Scientist: An arginine stands out on a helix of our target, 7,8-dihydroneopterin aldolase from Bacteroidia, right beside a glutamate. The binder facing it is a nanobody, and both chains are numbered sequentially.

Target: MTTQIRLDKMKFYAYHGVMEQERNVGNHFTVDLTITAPLEAATRTDALEDTINYAEVFAVVKREMDIPSRLLEHVGGRILASLKASFPQITALEVKVSKMSPPFGGDVESAAVILRETYKA

Starting nanobody: QVQLVESGGGSVQAGGSLRLSCAASGSILSFQRIGWYRQAPGKQRELVAAIIALVSTKYADFVKGRFTISRDNAKNTVYLQMNSLKPEDTAVYYCKAAMVNEENAAEFDEYWGQGTQVTVSS

This is the structural model for those sequences.
């Protein structure tokens, strides 16, 4: 059995960006997260202790999003490292960090980076 | 580099109490995870209790409400209050912390204390 948890479209107002205007004014961001972990016990026990708590995950992501980075790759890296440090049972992570309506002159809905990591069990 | 120093171990009779302390050389607000592990002779280290993301606590099943983890942010110290101690709780207790690496945000570091002995007599 492969077990995954997703938190889709976590919404933040944050200050990531290369341009000074971006760091001063801020923007809307979304984070999509897939967590792979050995959660088979929760499918049998219905016990919260046997899964990864969604509220704790959100708090970790929010803490990192509240710290400005110039690059989306940098904040994405911190999110991955913080989640693995907080939940050592995680075996794989995928994070997508999206900046809405990015201010570089192109007509795009968002610019995003996707980072994937696997960890030895 | 973060250093963790445990104290408060010792010998007690079954049913007794002990309070362990883990003093950190830096701010405990920087830790993504900090907690207590124990290792009995011939066994692997196992989780006892942890504070996760500064928002919640996790306890091993064998704790069964007997132990409480807490923190004092001003003193950069984490505590383990151990009540209703059993001979099975005899072990070396270690403090462990994890935090994002300051020079490479895509990595994290783990730090262990040197351990403190807890012995529970029948």

How do they meet?

Colleague: Every structure and binding outcome here is a computational prediction, not an assay result. That arginine is target R63, on a mostly helical surface. The binder's CDR1 reaches R63 and the target's S82 to P88 stretch. CDR2 lies against target E56, A59 and F87, while CDR3 follows the target helix from H74 to A85. Each design is compared with the parent, the best so far.

Scientist: Is it true that S30D/V100T/F108D would leave binding unaffected?

Colleague: No, predicted binding drops sharply, and no reliable pose emerges. In the parent, CDR1's S30 only grazes target R63, while CDR3's V100 rests on target A81 and S82, and F108 on K84 and A85. Making both CDR3 side chains polar may spoil that nonpolar packing, though no single substitution can be blamed.

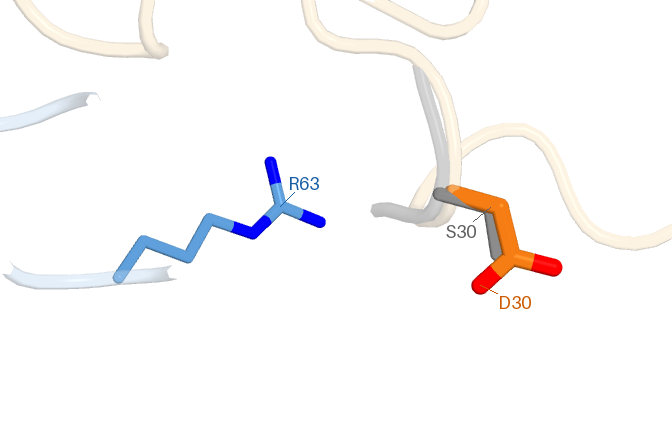
S30D near target R63, overlaid on the parent's pose, with the old side chain gray, the new one orange and target residues blue. Throughout, dashed lines are the polar contacts of just the one model drawn; only those that persist from model to model count as bonds in the text.

Scientist: What does S56R/A105S/A106S do to binding?

Colleague: It weakens predicted binding and leaves the pose uncertain. The parent's S56, in CDR2, hydrogen-bonds to target E56. In CDR3, A105 lies against target H74 and R78, and A106 brushes G77 and A81. Arginine could pair with the glutamate in principle, but may be too long here; the serines' share is unresolved.

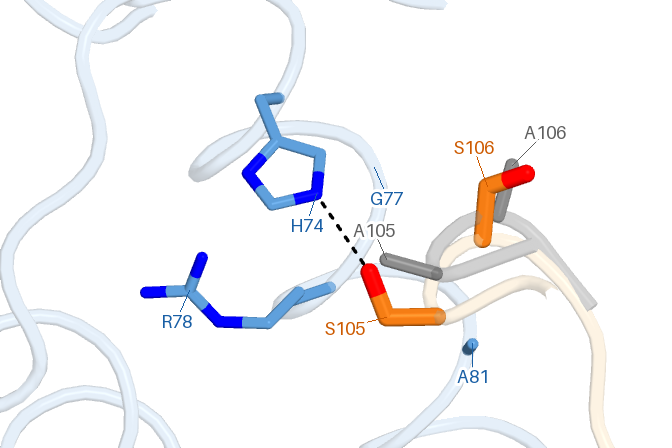
A105S and A106S with target H74, G77, R78 and A81.

Scientist: Can Q32Y/K58R/A98V be regarded as beneficial?

Colleague: No, it is predicted to be very detrimental, with no dependable placement of the binder. Originally, CDR1's Q32 lies against target S82, A85 and S86, CDR2's K58 hydrogen-bonds to the target E49 backbone, and CDR3's A98 touches target A85. All three replacements are larger, so crowding is plausible.

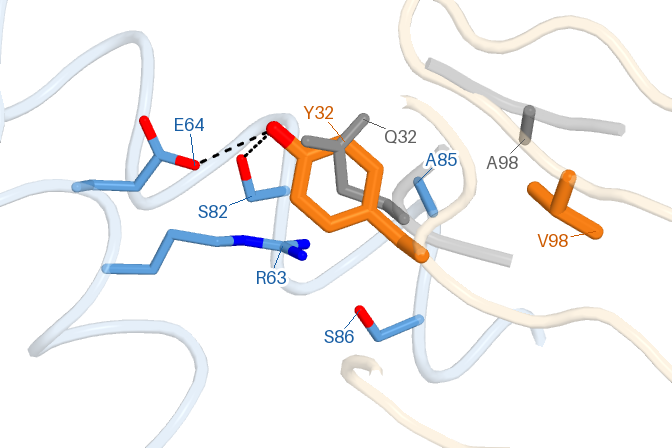
Q32Y and A98V with target R63, E64, S82, A85 and S86.

Scientist: Identify the impact of A53I on binding strength.

Colleague: Predicted strength increases greatly, and this becomes the parent. In CDR2, A53 only skims target V60 and S86, whereas I53 makes a backbone hydrogen bond to target R63. Binder K58 gains a salt bridge with target E56, while L29 and Q32 lose their backbone bonds to target R63 and S86. Since isoleucine's new bond uses its backbone, I infer that the branched side chain helps by reseating the loop.

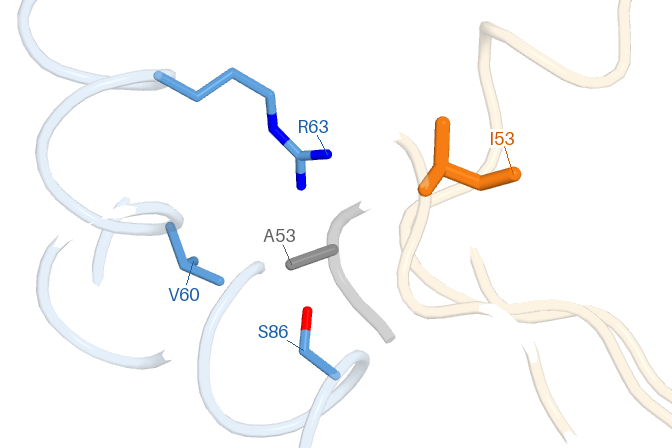
A53I with target V60, R63 and S86.

Scientist: Would A105K/A106D/F108I leave binding unchanged?

Colleague: No, computed binding falls steeply, without a trustworthy pose. These CDR3 positions line one target helix in the parent: A105 at H74 and R78, A106 at G77, and F108 at A81, K84 and A85. Lysine may be repelled by R78, aspartate may be costly to bury, and isoleucine lacks the ring's broad face. Any could contribute.

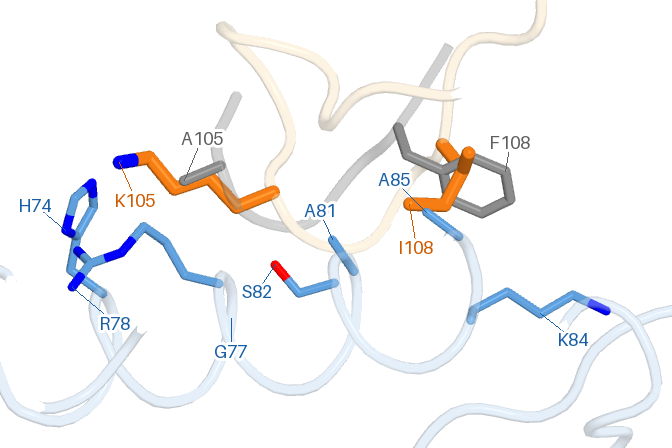
A105K and F108I overlaid on the parent's pose, with target H74, G77, R78, A81, S82, K84 and A85.

Scientist: What does R33Y do?

Colleague: It weakens modelled binding. In CDR1, R33 hydrogen-bonds to the target S86 backbone and lies against S86 and P88. Tyrosine touches target A85 and S86 but loses both the bond and the proline contact, and neighboring contacts shift. Arginine's long, flexible hydrogen-bond donor seems better suited to the end of this helix.

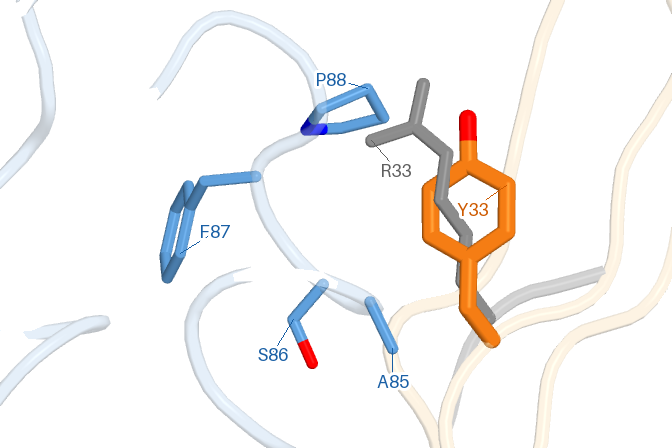
R33Y with target A85, S86, F87 and P88.

Scientist: Does I53A/M99K/E102L count as beneficial?

Colleague: No, the prediction is much worse. Binder position 53 loses its backbone bond to target R63, and L29 and Q32 recover their original bonds. CDR3 positions 99 and 102 make no lasting target contact before or after. Undoing A53I is the likeliest cause, given its effect alone, though the other two could act indirectly.

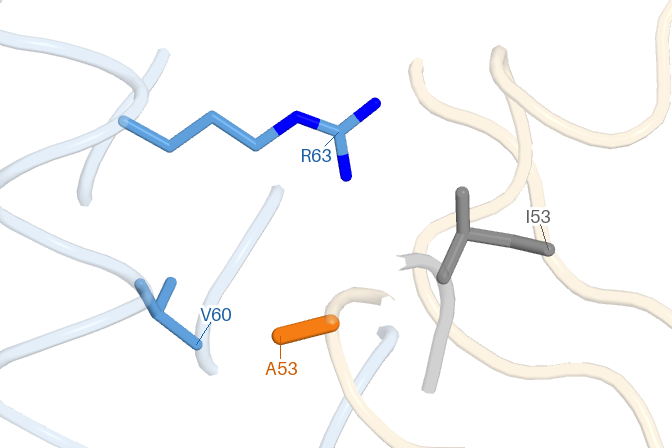
I53A with target V60 and R63.

Scientist: How does A106S affect binding strength?

Colleague: Predicted strength is essentially unaffected, so the parent stays. Serine sits against target G77 just as alanine does, suggesting room for a small polar group. That also makes A106S a less likely culprit in the earlier S56R/A105S/A106S design.

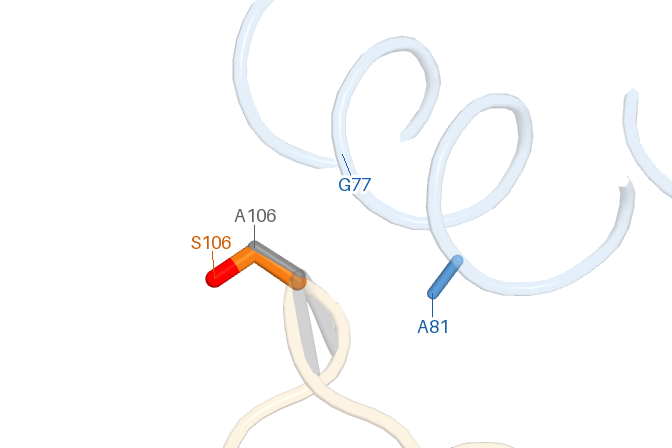
A106S with target G77 and A81.

Scientist: Is it true that A98L would make no difference?

Colleague: No, expected binding drops a long way. Both alanine and leucine touch target A85, so the contacts alone don't explain it. Leucine may be too bulky for the base of CDR3, which would also fit the poor showing of the design containing A98V.

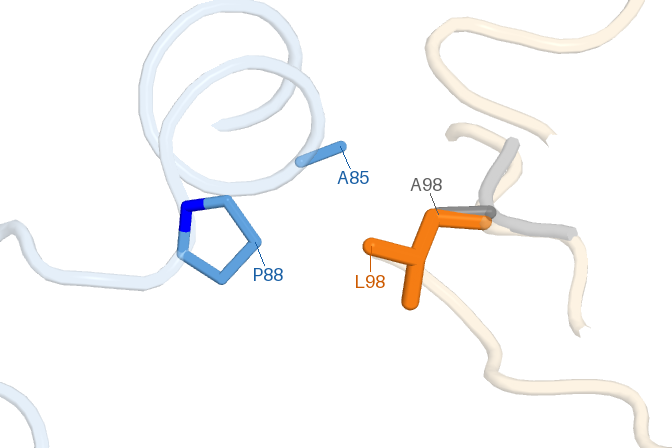
A98L with target A85 and P88.

Scientist: What does V100G do to binding?

Colleague: It greatly weakens predicted binding, and the pose becomes unreliable. Glycine removes the side chain covering target A81 and S82, and may loosen CDR3 too. This substitution stands alone, so it is direct evidence that the model depends on valine here.

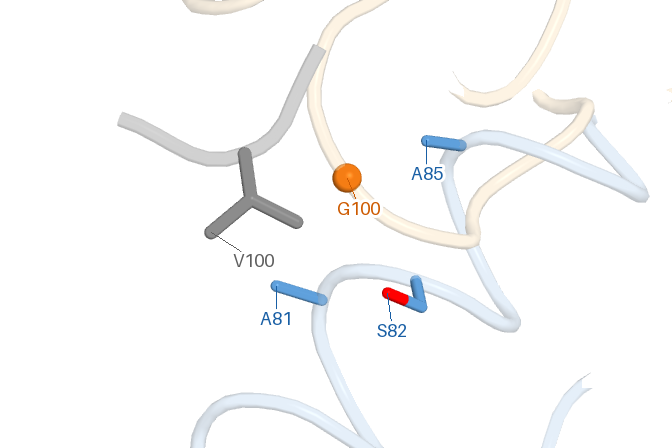
V100G overlaid on the parent's pose, with target A81, S82 and A85.

Scientist: Can R33M be regarded as helpful?

Colleague: No, it is computed to be detrimental. Methionine only brushes target A85, giving up arginine's bond to the S86 backbone and its contact with P88. Binder Q32, L54 and V55 pick up contacts, apparently without compensating. As with tyrosine, bulk seems a poor replacement for arginine's hydrogen-bonding tip.

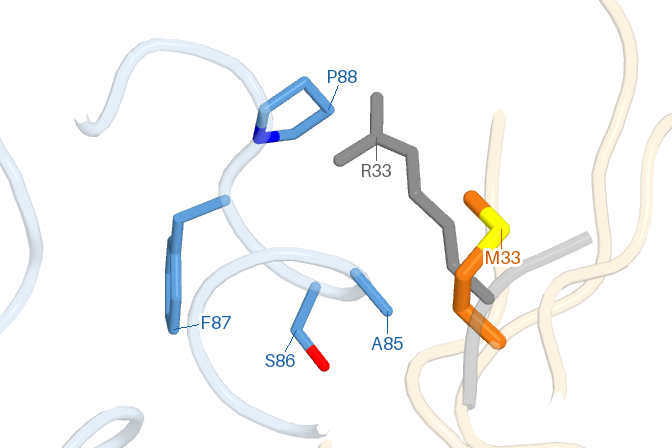
R33M with target A85, S86, F87 and P88.

Scientist: Identify the impact of L29S/Q32R/L54F.

Colleague: Predicted strength increases, and all three pass into the new parent. R32 keeps glutamine's contacts with target S82 and A85, and adds a salt bridge to E64, a hydrogen bond to S82 and packing against R63, despite the nearby positive charges of R63 and R78.

Neither leucine has a stable target contact, but CDR1's S29 bonds to target R63 through its backbone and CDR2's F54 lies against it, as aromatic rings often do with arginine. Binder F31 gains a backbone bond to R63 while I53 loses its own, and V100 and F108 reach target R78 and Y119, respectively. The credit cannot be divided among the three.

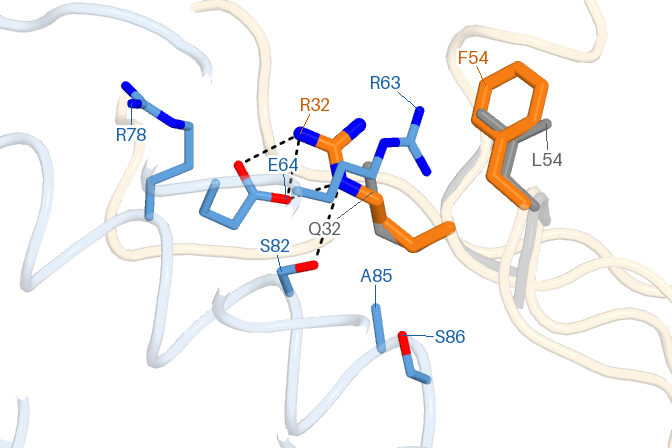
Q32R and L54F with target R63, E64, R78, S82, A85 and S86.

Scientist: Would R32G/F54Y/V55F leave binding as it is?

Colleague: No, modelled binding falls sharply. G32 makes a backbone bond to target S86 but forfeits the E64 salt bridge and arginine's packing. Y54 no longer holds against target R63, and F55 loses valine's contacts with target E56, A59 and V60. Binder I53 moves against A59, V60 and R63, suggesting that CDR2 shifts without making up the losses.

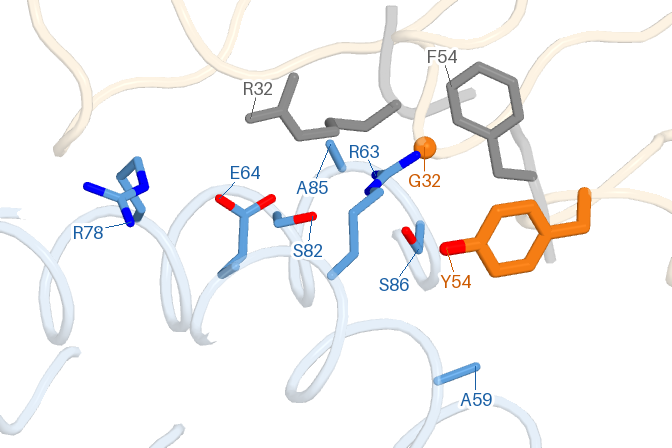
R32G and F54Y with target A59, R63, E64, R78, S82, A85 and S86.

Scientist: What does S29E/R32N/V100D do?

Colleague: It weakens predicted binding severely. E29 loses serine's backbone bond and scarcely meets target R63, despite their opposite charges. N32 still hydrogen-bonds to target S82 but has no salt bridge to E64. D100 also bonds to S82, yet gives up valine's packing and brings negative charge near E64. The combination probably turns an attraction at that glutamate into repulsion.

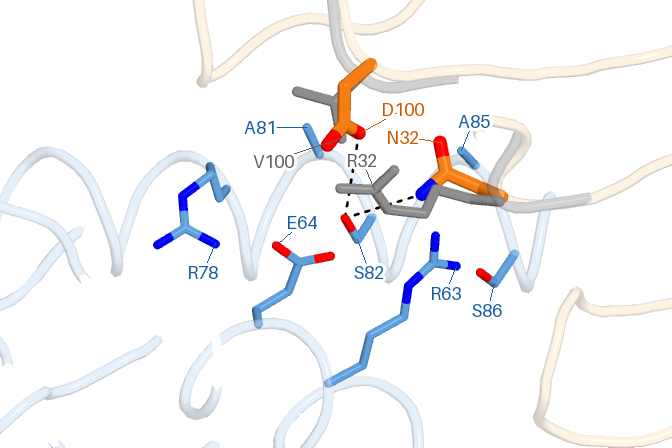
R32N and V100D with target R63, E64, R78, A81, S82, A85 and S86.

Scientist: Can R32T be considered beneficial?

Colleague: No, the prediction is worse. Threonine still touches target S82 and A85 but loses the E64 salt bridge, the S82 hydrogen bond and the R63 contact. Binder F54, A98 and V100 also lose contacts. This isolated substitution suggests that arginine's reach and charge outweigh its positive neighbors.

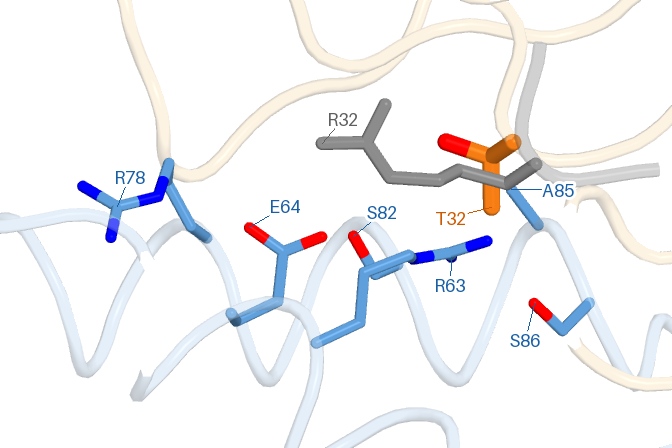
R32T with target R63, E64, R78, S82, A85 and S86.

Scientist: What is the impact of F31L on binding strength?

Colleague: Computed strength is about the same, and the parent is kept. CDR1's F31 bonds to target R63 through its backbone, while L31 makes no persistent contact. Binder S29 also loses its bond to R63, but I53 regains one. That arginine seems able to swap backbone partners at little cost.

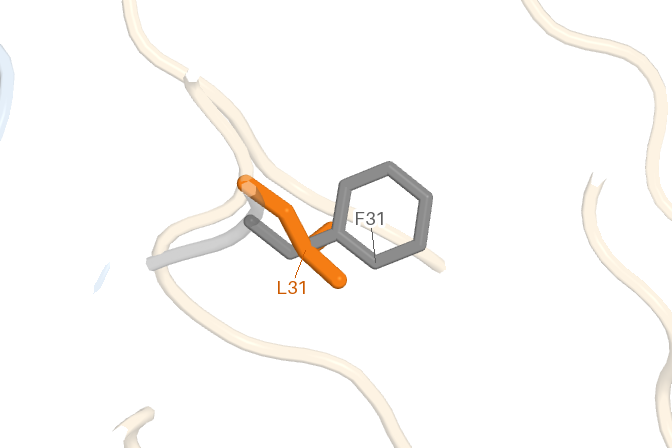
F31L, with no target residue close enough to be drawn.

Scientist: Is it true that V55H/S56R/A106L would leave binding unaffected?

Colleague: No, predicted binding drops steeply, with no credible pose. In the parent, V55 fits against target E56, A59 and V60, binder S56 hydrogen-bonds to target E56, and A106 sits on target G77. Each replacement is larger, so crowding may be responsible. Both designs containing S56R fare poorly, but neither isolates it.

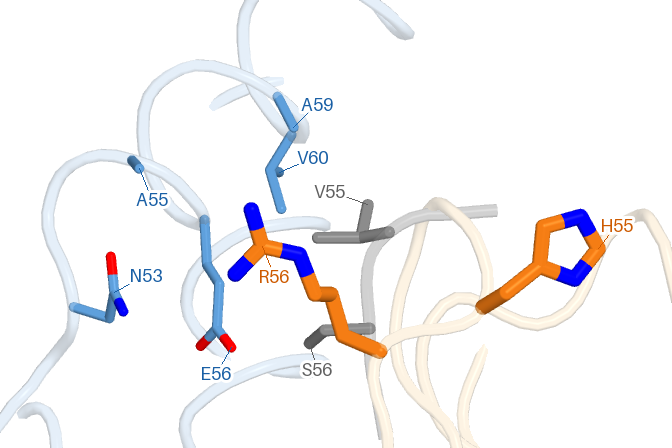
S56R and V55H with target N53, A55, E56, A59 and V60.

Scientist: Which design is best overall, and what does this target want?

Colleague: The best carries L29S/Q32R/A53I/L54F. Its modelled interface is confident, and its predicted binding is far better than the start's.

Final nanobody: QVQLVESGGGSVQAGGSLRLSCAASGSISSFRRIGWYRQAPGKQRELVAAIIIFVSTKYADFVKGRFTISRDNAKNTVYLQMNSLKPEDTAVYYCKAAMVNEENAAEFDEYWGQGTQVTVSS

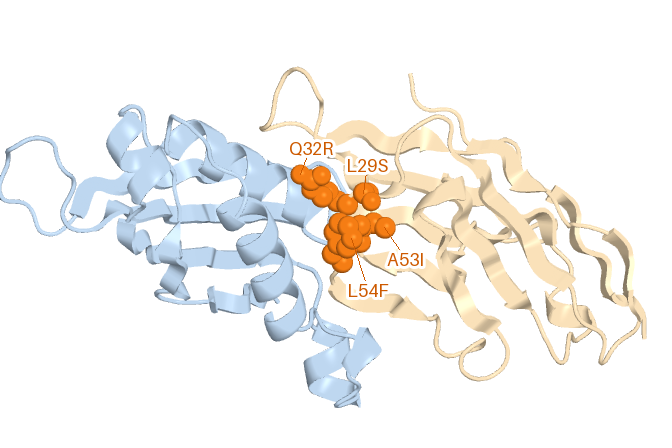
The whole final complex, with the target pale blue, the binder pale orange and side chains that differ from the start as orange spheres.

Colleague: The predictions favor arginine at binder position 32, reaching target E64 and S82, and at 33, bonding to the target S86 backbone. They favor isoleucine at binder position 53, apparently to seat CDR2, and valine at 100 to cover target A81 and S82. Target R63 takes backbone hydrogen bonds and, in the best design, contact from F54. Binder S56 and K58 supply polar partners for target E56, with V55 and F108 providing nonpolar packing, though none of these is varied alone.

Near the helices, the predictions favor small side chains: alanine at binder position 98, and alanine or serine at 106. Position 31 accepts phenylalanine or leucine. They argue against leucine at 98, glycine at 100, threonine at 32, and tyrosine or methionine at 33. Less certainly, since the evidence comes from combined substitutions, they discourage extra bulk at 55 and 56 and new charges where CDR3 meets the target.